# Reshaping a helical minibinder against a glyoxalase-family protein

The starting design was an 87-residue minibinder that laid two helices across the strands of its target, a glyoxalase/fosfomycin resistance/dioxygenase domain-containing protein from an Actinomycetota bacterium.

Target sequence: MFKKLIPNLMVEDVNYTVDYYENILGCFELIATDPREGKFDWAMMRSEEADIMFQSRESLCGVIPDFKNKKIGATLVIYIEVDNVEELYNLIKNKVDIIKELNTTSYGMKEFLVRDCNGYILVFAQ

Starting binder: DEEELRALLAQKSDLQDQLTPVVRAIFDTEGEIADLEENGGGEDSERRLREARERLRRLERRFERLLQQFMPVAAAIKAVRARIANQ

Helix 1 made most of the contacts. Its polar side chains engaged the target's E22, E29, D34, R36 and strand backbone, while L19, V23 and F27 covered the target's I31, W42, M44 and M53. Helix 2 rested against the target's E29, I31 and R46.

All structures and binding effects here came from computed complexes and their scores, not from measurement. Each design was compared with the reference, the best one up to that point.

## S13→N and Q16→Y

S13→N with Q16→Y was far inferior by the score. Binder S13 had hydrogen-bonded with target R36 through backbone, and Q16 with the backbone of target L30. A bulky ring may fit poorly there, but no reliable pose emerged to show it.

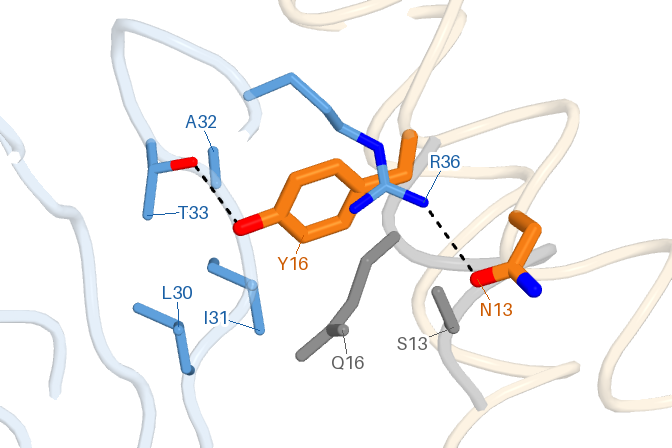
S13→N and Q16→Y near target L30, I31 and R36, with old side chains gray, new ones orange and target residues blue. Only one of the repeated predictions is pictured each time, with dashes for its possible hydrogen bonds; some don't hold up in repeat predictions, and the text doesn't count them.

## F27→Y and A74→L

Pairing F27→Y with A74→L was expected to reduce affinity sharply. Binder F27 had lain against target M53, and A74 against target E29. Both side chains grew, so crowding was plausible, though the placement was uncertain.

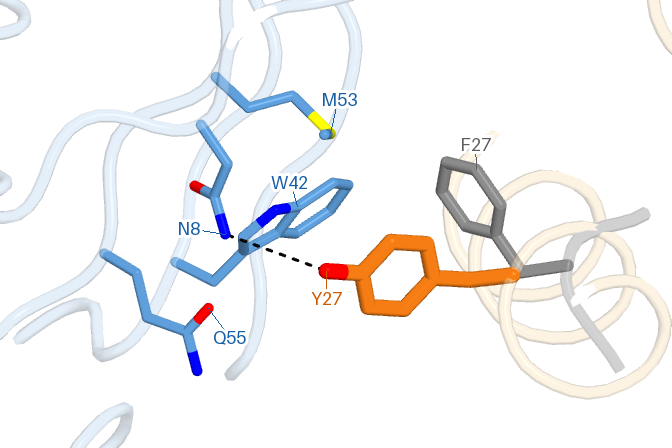
F27→Y beside target W42, M53 and Q55.

## D17→E and A74→E

The score put D17→E plus A74→E far below the reference. The model was unreliable, but lengthening D17 may have strained its salt bridge to target R36, and E74 risked repulsion from target E29.

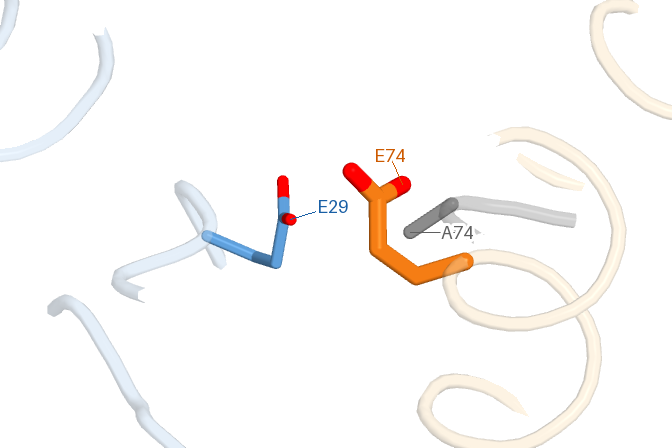
A74→E beside target E29.

## L19→I and F27→V

L19→I with F27→V was inferior, and could not be placed confidently. The old side chains had covered target I31 and M53. Both replacements branch close to the backbone, which suits helices less well and may have cost reach.

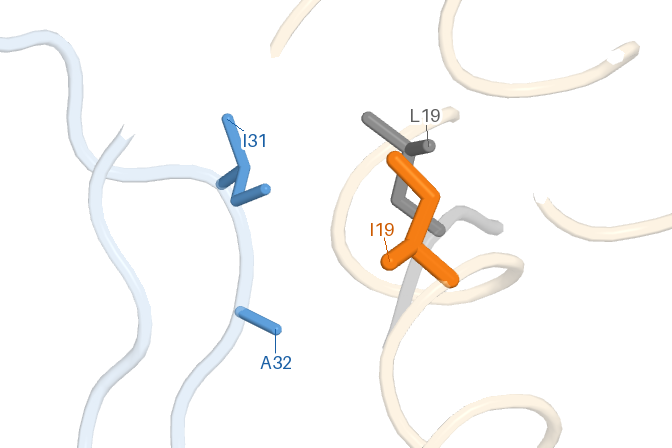
L19→I near target I31 and A32.

## Q16→Y and L19→I

Combining Q16→Y and L19→I was expected to reduce affinity greatly. It altered both the hydrogen bond to target L30 and the packing on target I31, leaving no dependable pose. Neither substitution had been tested alone, so blame remained shared.

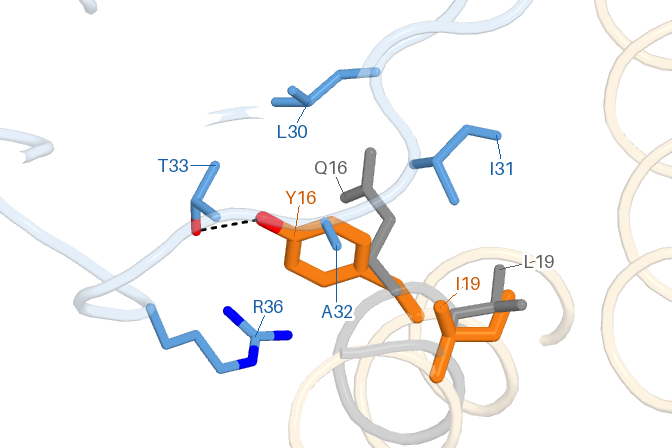
Q16→Y and L19→I along target L30 to T33.

## D17→E and F63→W

D17→E with F63→W scored as inferior. Binder D17 had paired with target R36, while F63 only grazed target I31 and R46. The uncertain model could not show whether a larger ring filled that gap.

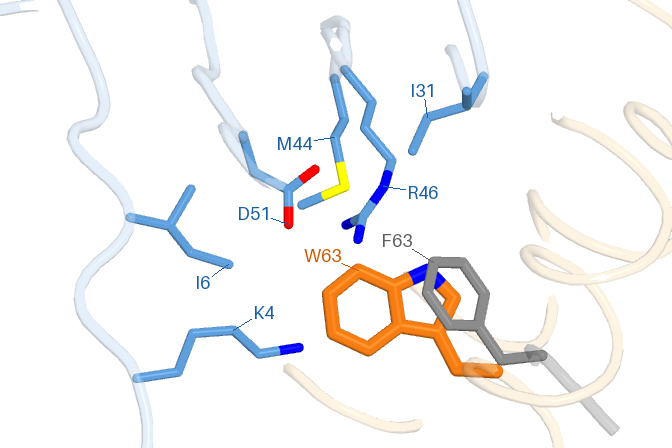
F63→W near target I31, M44 and R46.

## G31→V and M71→F

G31→V with M71→F was superior by the score and became the reference. Binder M71 had merely brushed target E29, whereas F71 packed against target E29, I31 and R46. A rigid ring probably covered this patch more fully. V31 made no lasting contact, but replacing glycine may have steadied helix 1.

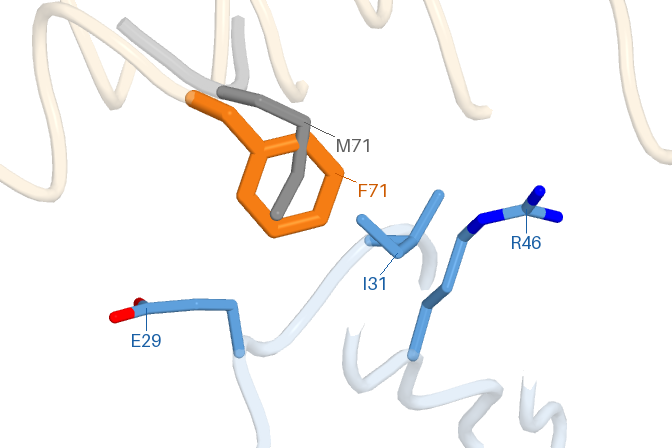
M71→F against target E29, I31 and R46.

## K12→I and S13→N

A large reduction in affinity was expected for K12→I with S13→N. No trustworthy pose emerged, but isoleucine could not reproduce lysine's salt bridges to target E22 and E29. Binder S13, next to target R36, changed too.

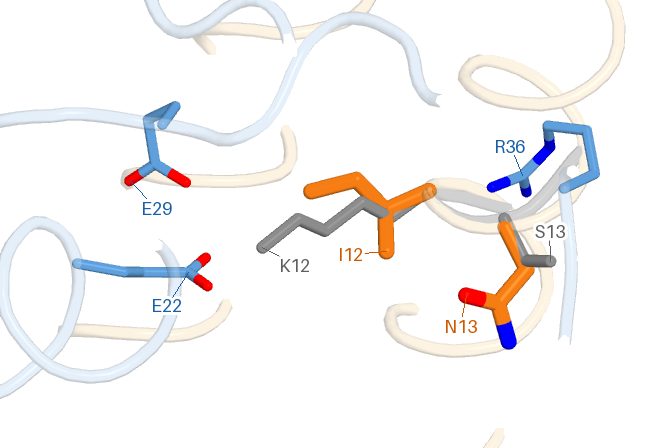
K12→I and S13→N laid onto the earlier pose, near target E22, E29 and R36.

## Q16→E and L56→V

Q16→E plus L56→V was far inferior, with an unresolved placement. Glutamate lacks the amide hydrogens that Q16 could donate to the backbone of target L30. That seemed the likelier cause, since binder L56 had scarcely reached target K3.

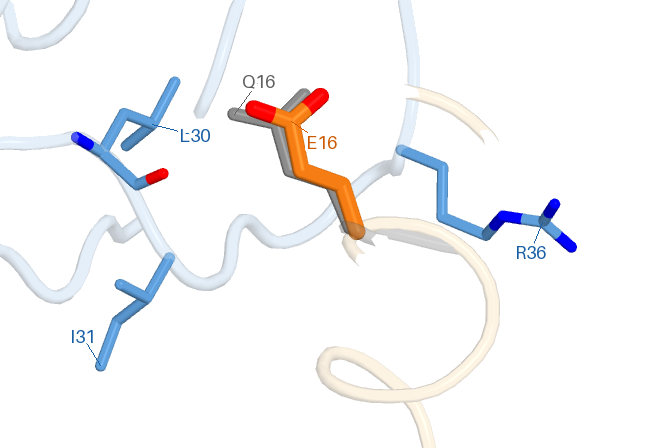
Q16→E near target L30, I31 and R36.

## T20→S and V23→K

T20→S with V23→K was expected to enhance affinity, and both were carried forward. S20 kept the hydrogen bond to target T33's backbone and the packing on R36, but left A32. Binder V23 had touched target A32, W42 and M44, while K23 lay against D34 and W42. Lysine may suit that spot by offering hydrocarbon to the ring and positive charge near the acid.

The pose also shifted. Binder Q16 gained hydrogen bonds to target R36 and the I31 backbone, and S13 exchanged its backbone bond with R36 for another hydrogen bond to it. Binder K12 lost target E22, and F27 left target M53.

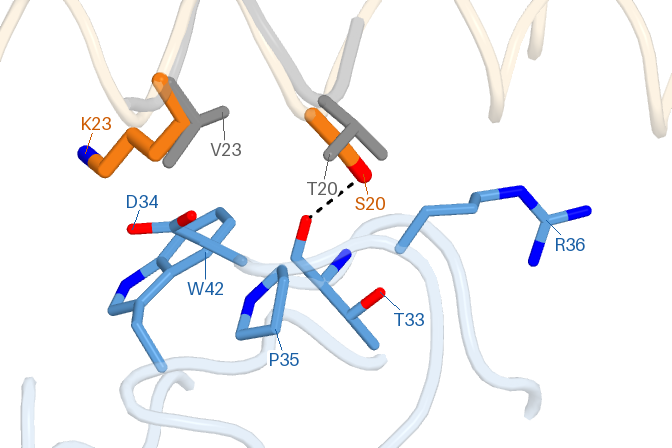
T20→S and V23→K near target T33, D34, R36 and W42, with the old binder laid onto the new pose.

## L19→H and R24→Q

L19→H with R24→Q proved far inferior by the score. Binder L19 had rested on target A32, and R24 had formed salt bridges with target D34 and D41. The pose was doubtful, but both a nonpolar contact and a charge pairing were presumably weakened.

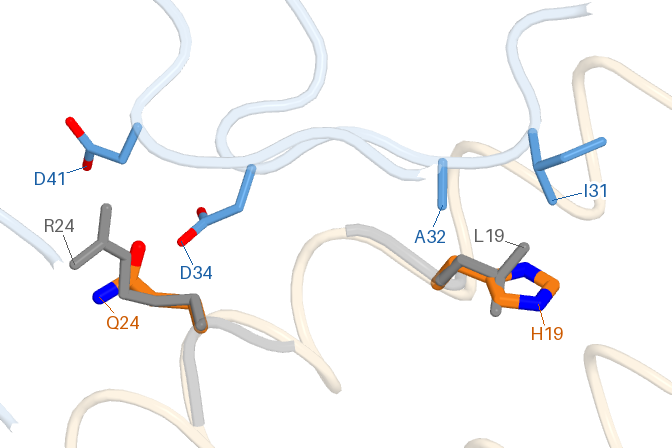
L19→H and R24→Q laid onto the earlier pose, near target A32, D34 and D41.

## R24→M and E30→Y

R24→M plus E30→Y was expected to reduce affinity. M24 packed on target D34 and W42 without arginine's salt bridges, and Y30 lost the contact with target V63. The binder shifted, regaining K12's bridge to target E22 but losing hydrogen bonds from S13 to target R36 and Q16 to target I31. Added packing apparently could not compensate.

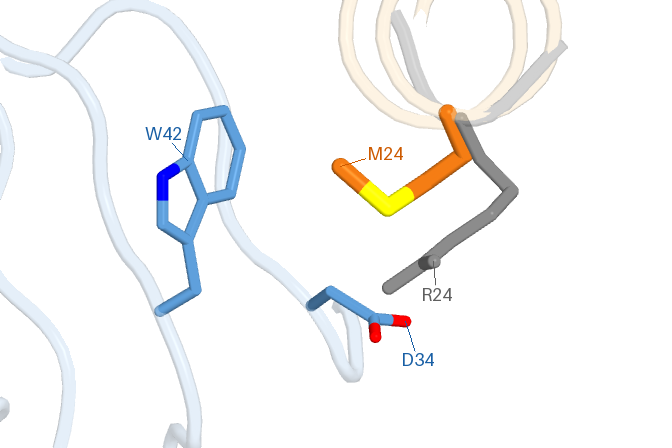
R24→M near target D34 and W42, with the old binder laid onto the new pose.

## R24→I and F27→Y

R24→I with F27→Y was markedly inferior. I24 touched target D34 but could form no salt bridge, and Y27 gave up phenylalanine's packing on target W42 and Q55. The pose moved, and binder Q16 lost its bond to target I31, suggesting that the damage spread along the helix.

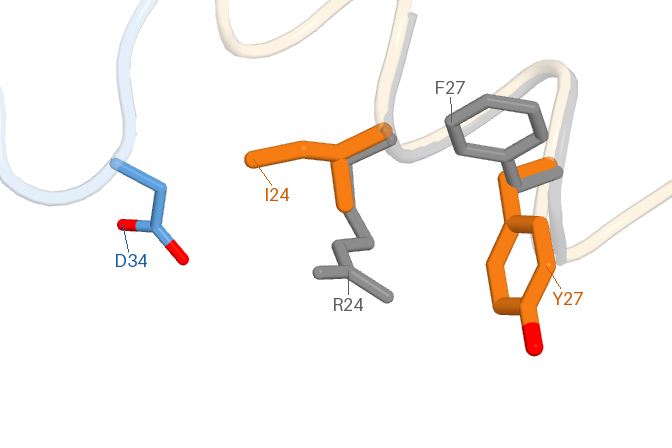
R24→I and F27→Y near target D34, with the old binder laid onto the new pose.

## K23→Y and R24→K

K23→Y with R24→K was expected to reduce affinity substantially. The old pair had engaged target D34, D41 and W42, and the new pair had no credible pose. Keeping a positive charge at position 24 was not enough in this combination.

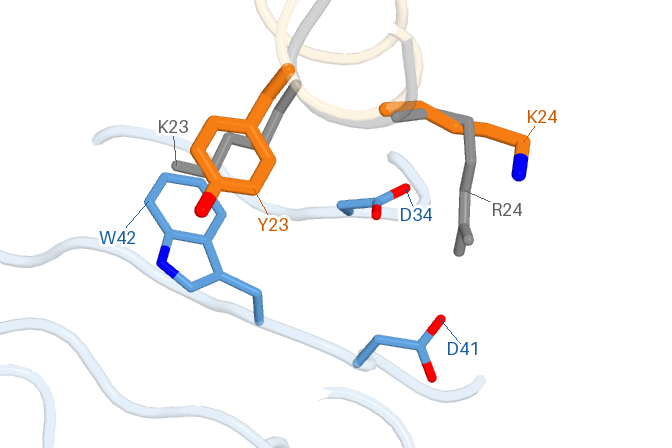
K23→Y and R24→K laid onto the earlier pose, near target D34, D41 and W42.

## Q16→R and R24→Q

Q16→R plus R24→Q fell far short by the score. Binder Q16 had bonded to target L30, I31 and R36. Although the model was unreliable, R16 risked repelling target R36, and Q24 offered no charge to target D34 and D41.

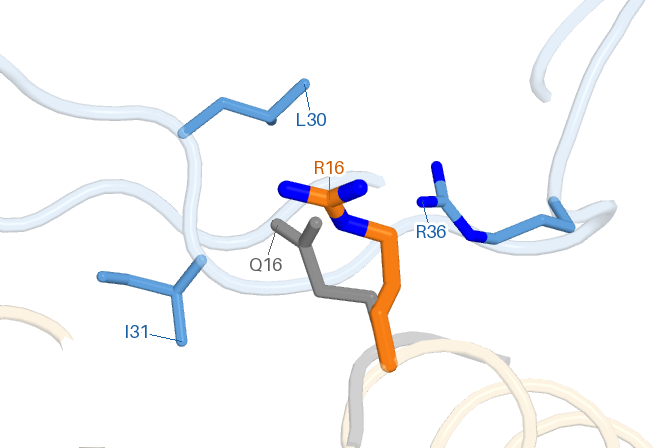
Q16→R laid onto the earlier pose, near target L30, I31 and R36.

## K23→F and P72→K

K23→F with P72→K was far inferior. F23 packed on target D34 and W42 just as lysine had, and position 72 stayed clear of the target. The contacts did not explain the drop, though lost charge near target D34 may have mattered.

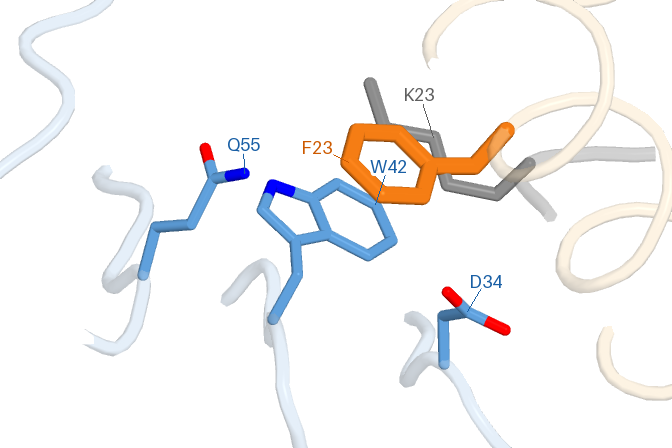
K23→F near target D34, W42 and Q55.

## Q16→N and F27→W

Q16→N with F27→W was expected to reduce affinity steeply, and its placement was uncertain. The shorter asparagine may have fallen short of the target's backbone, while tryptophan may have crowded target W42 and Q55, where F27 had sat.

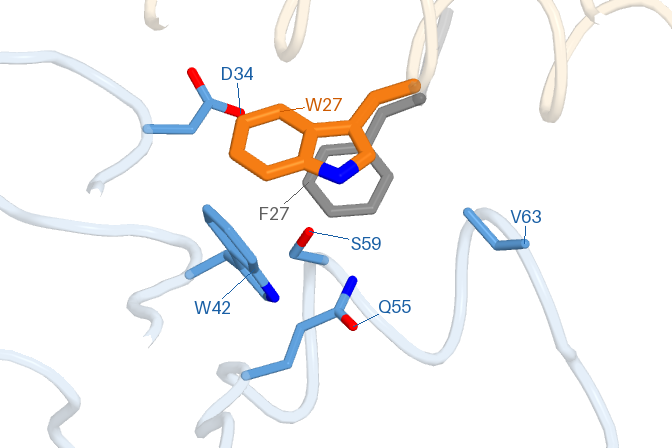
F27→W laid onto the earlier pose, near target W42, Q55 and S59.

## F27→H and R81→K

F27→H with R81→K was superior by the score and became the reference. H27 left target W42 and Q55 for S59, and binder V31 gained contact with target G62. A compact polar ring may have let helix 1 settle against this target helix. Position 81 made no lasting contact before or after, though its effect was not isolated.

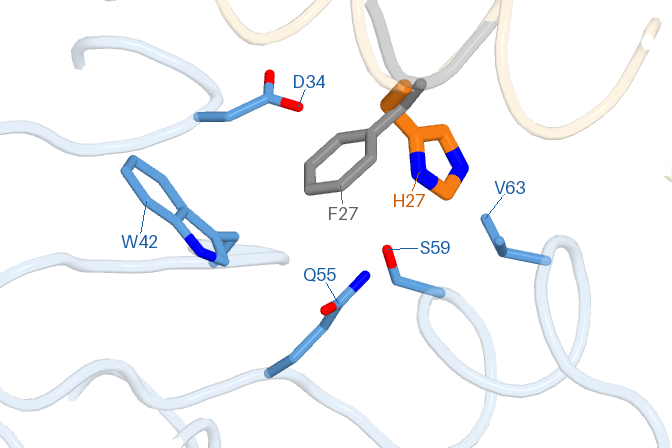
F27→H near target W42, Q55, S59 and V63.

## What this target wants from a binder

The best design carried T20→S, V23→K, F27→H, G31→V, M71→F and R81→K. It was far superior to the start by the score, with a confidently predicted interface.

Final binder: DEEELRALLAQKSDLQDQLSPVKRAIHDTEVEIADLEENGGGEDSERRLREARERLRRLERRFERLLQQFFPVAAAIKAVKARIANQ

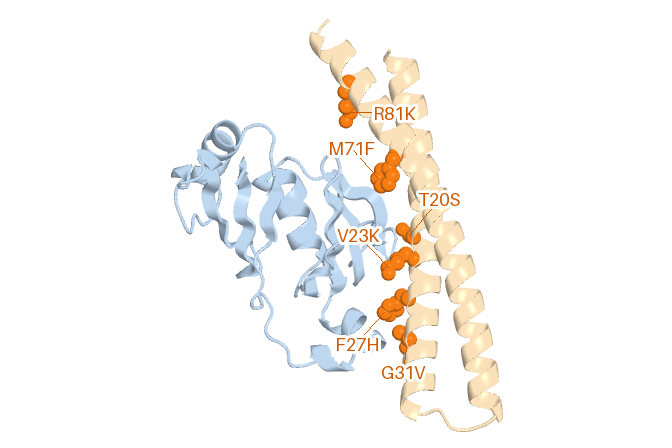
The final complex, with the target pale blue, the binder pale orange and the changed side chains as orange spheres.

The predictions favored polar side chains along much of helix 1. Binder S13, Q16 and D17 surrounded target R36, while Q16 and the small S20 bonded to the target's strand backbone. Positive charge suited the acidic patches, with binder K12 at target E29, K23 beside target D34 and W42, and R24 bridging target D34 and D41.

Elsewhere they favored close packing. Binder L19 sat on target A32, and H27, E30, V31 and A34 lined the target helix at S59, G62 and V63. Helix 2 supplied large nonpolar groups, with F63 on target W42, L67 on target M44, F70 on target I31, and F71 on target I31 and R46.

The predictions disfavored designs that replaced binder Q16 or R24, removed K12's charge, lengthened D17, changed L19, enlarged A74, or placed an aromatic ring at 23 or tyrosine, tryptophan or valine at 27. Because substitutions always came in pairs, the lessons repeated across different pairings, especially keeping Q16 and R24, were the best supported.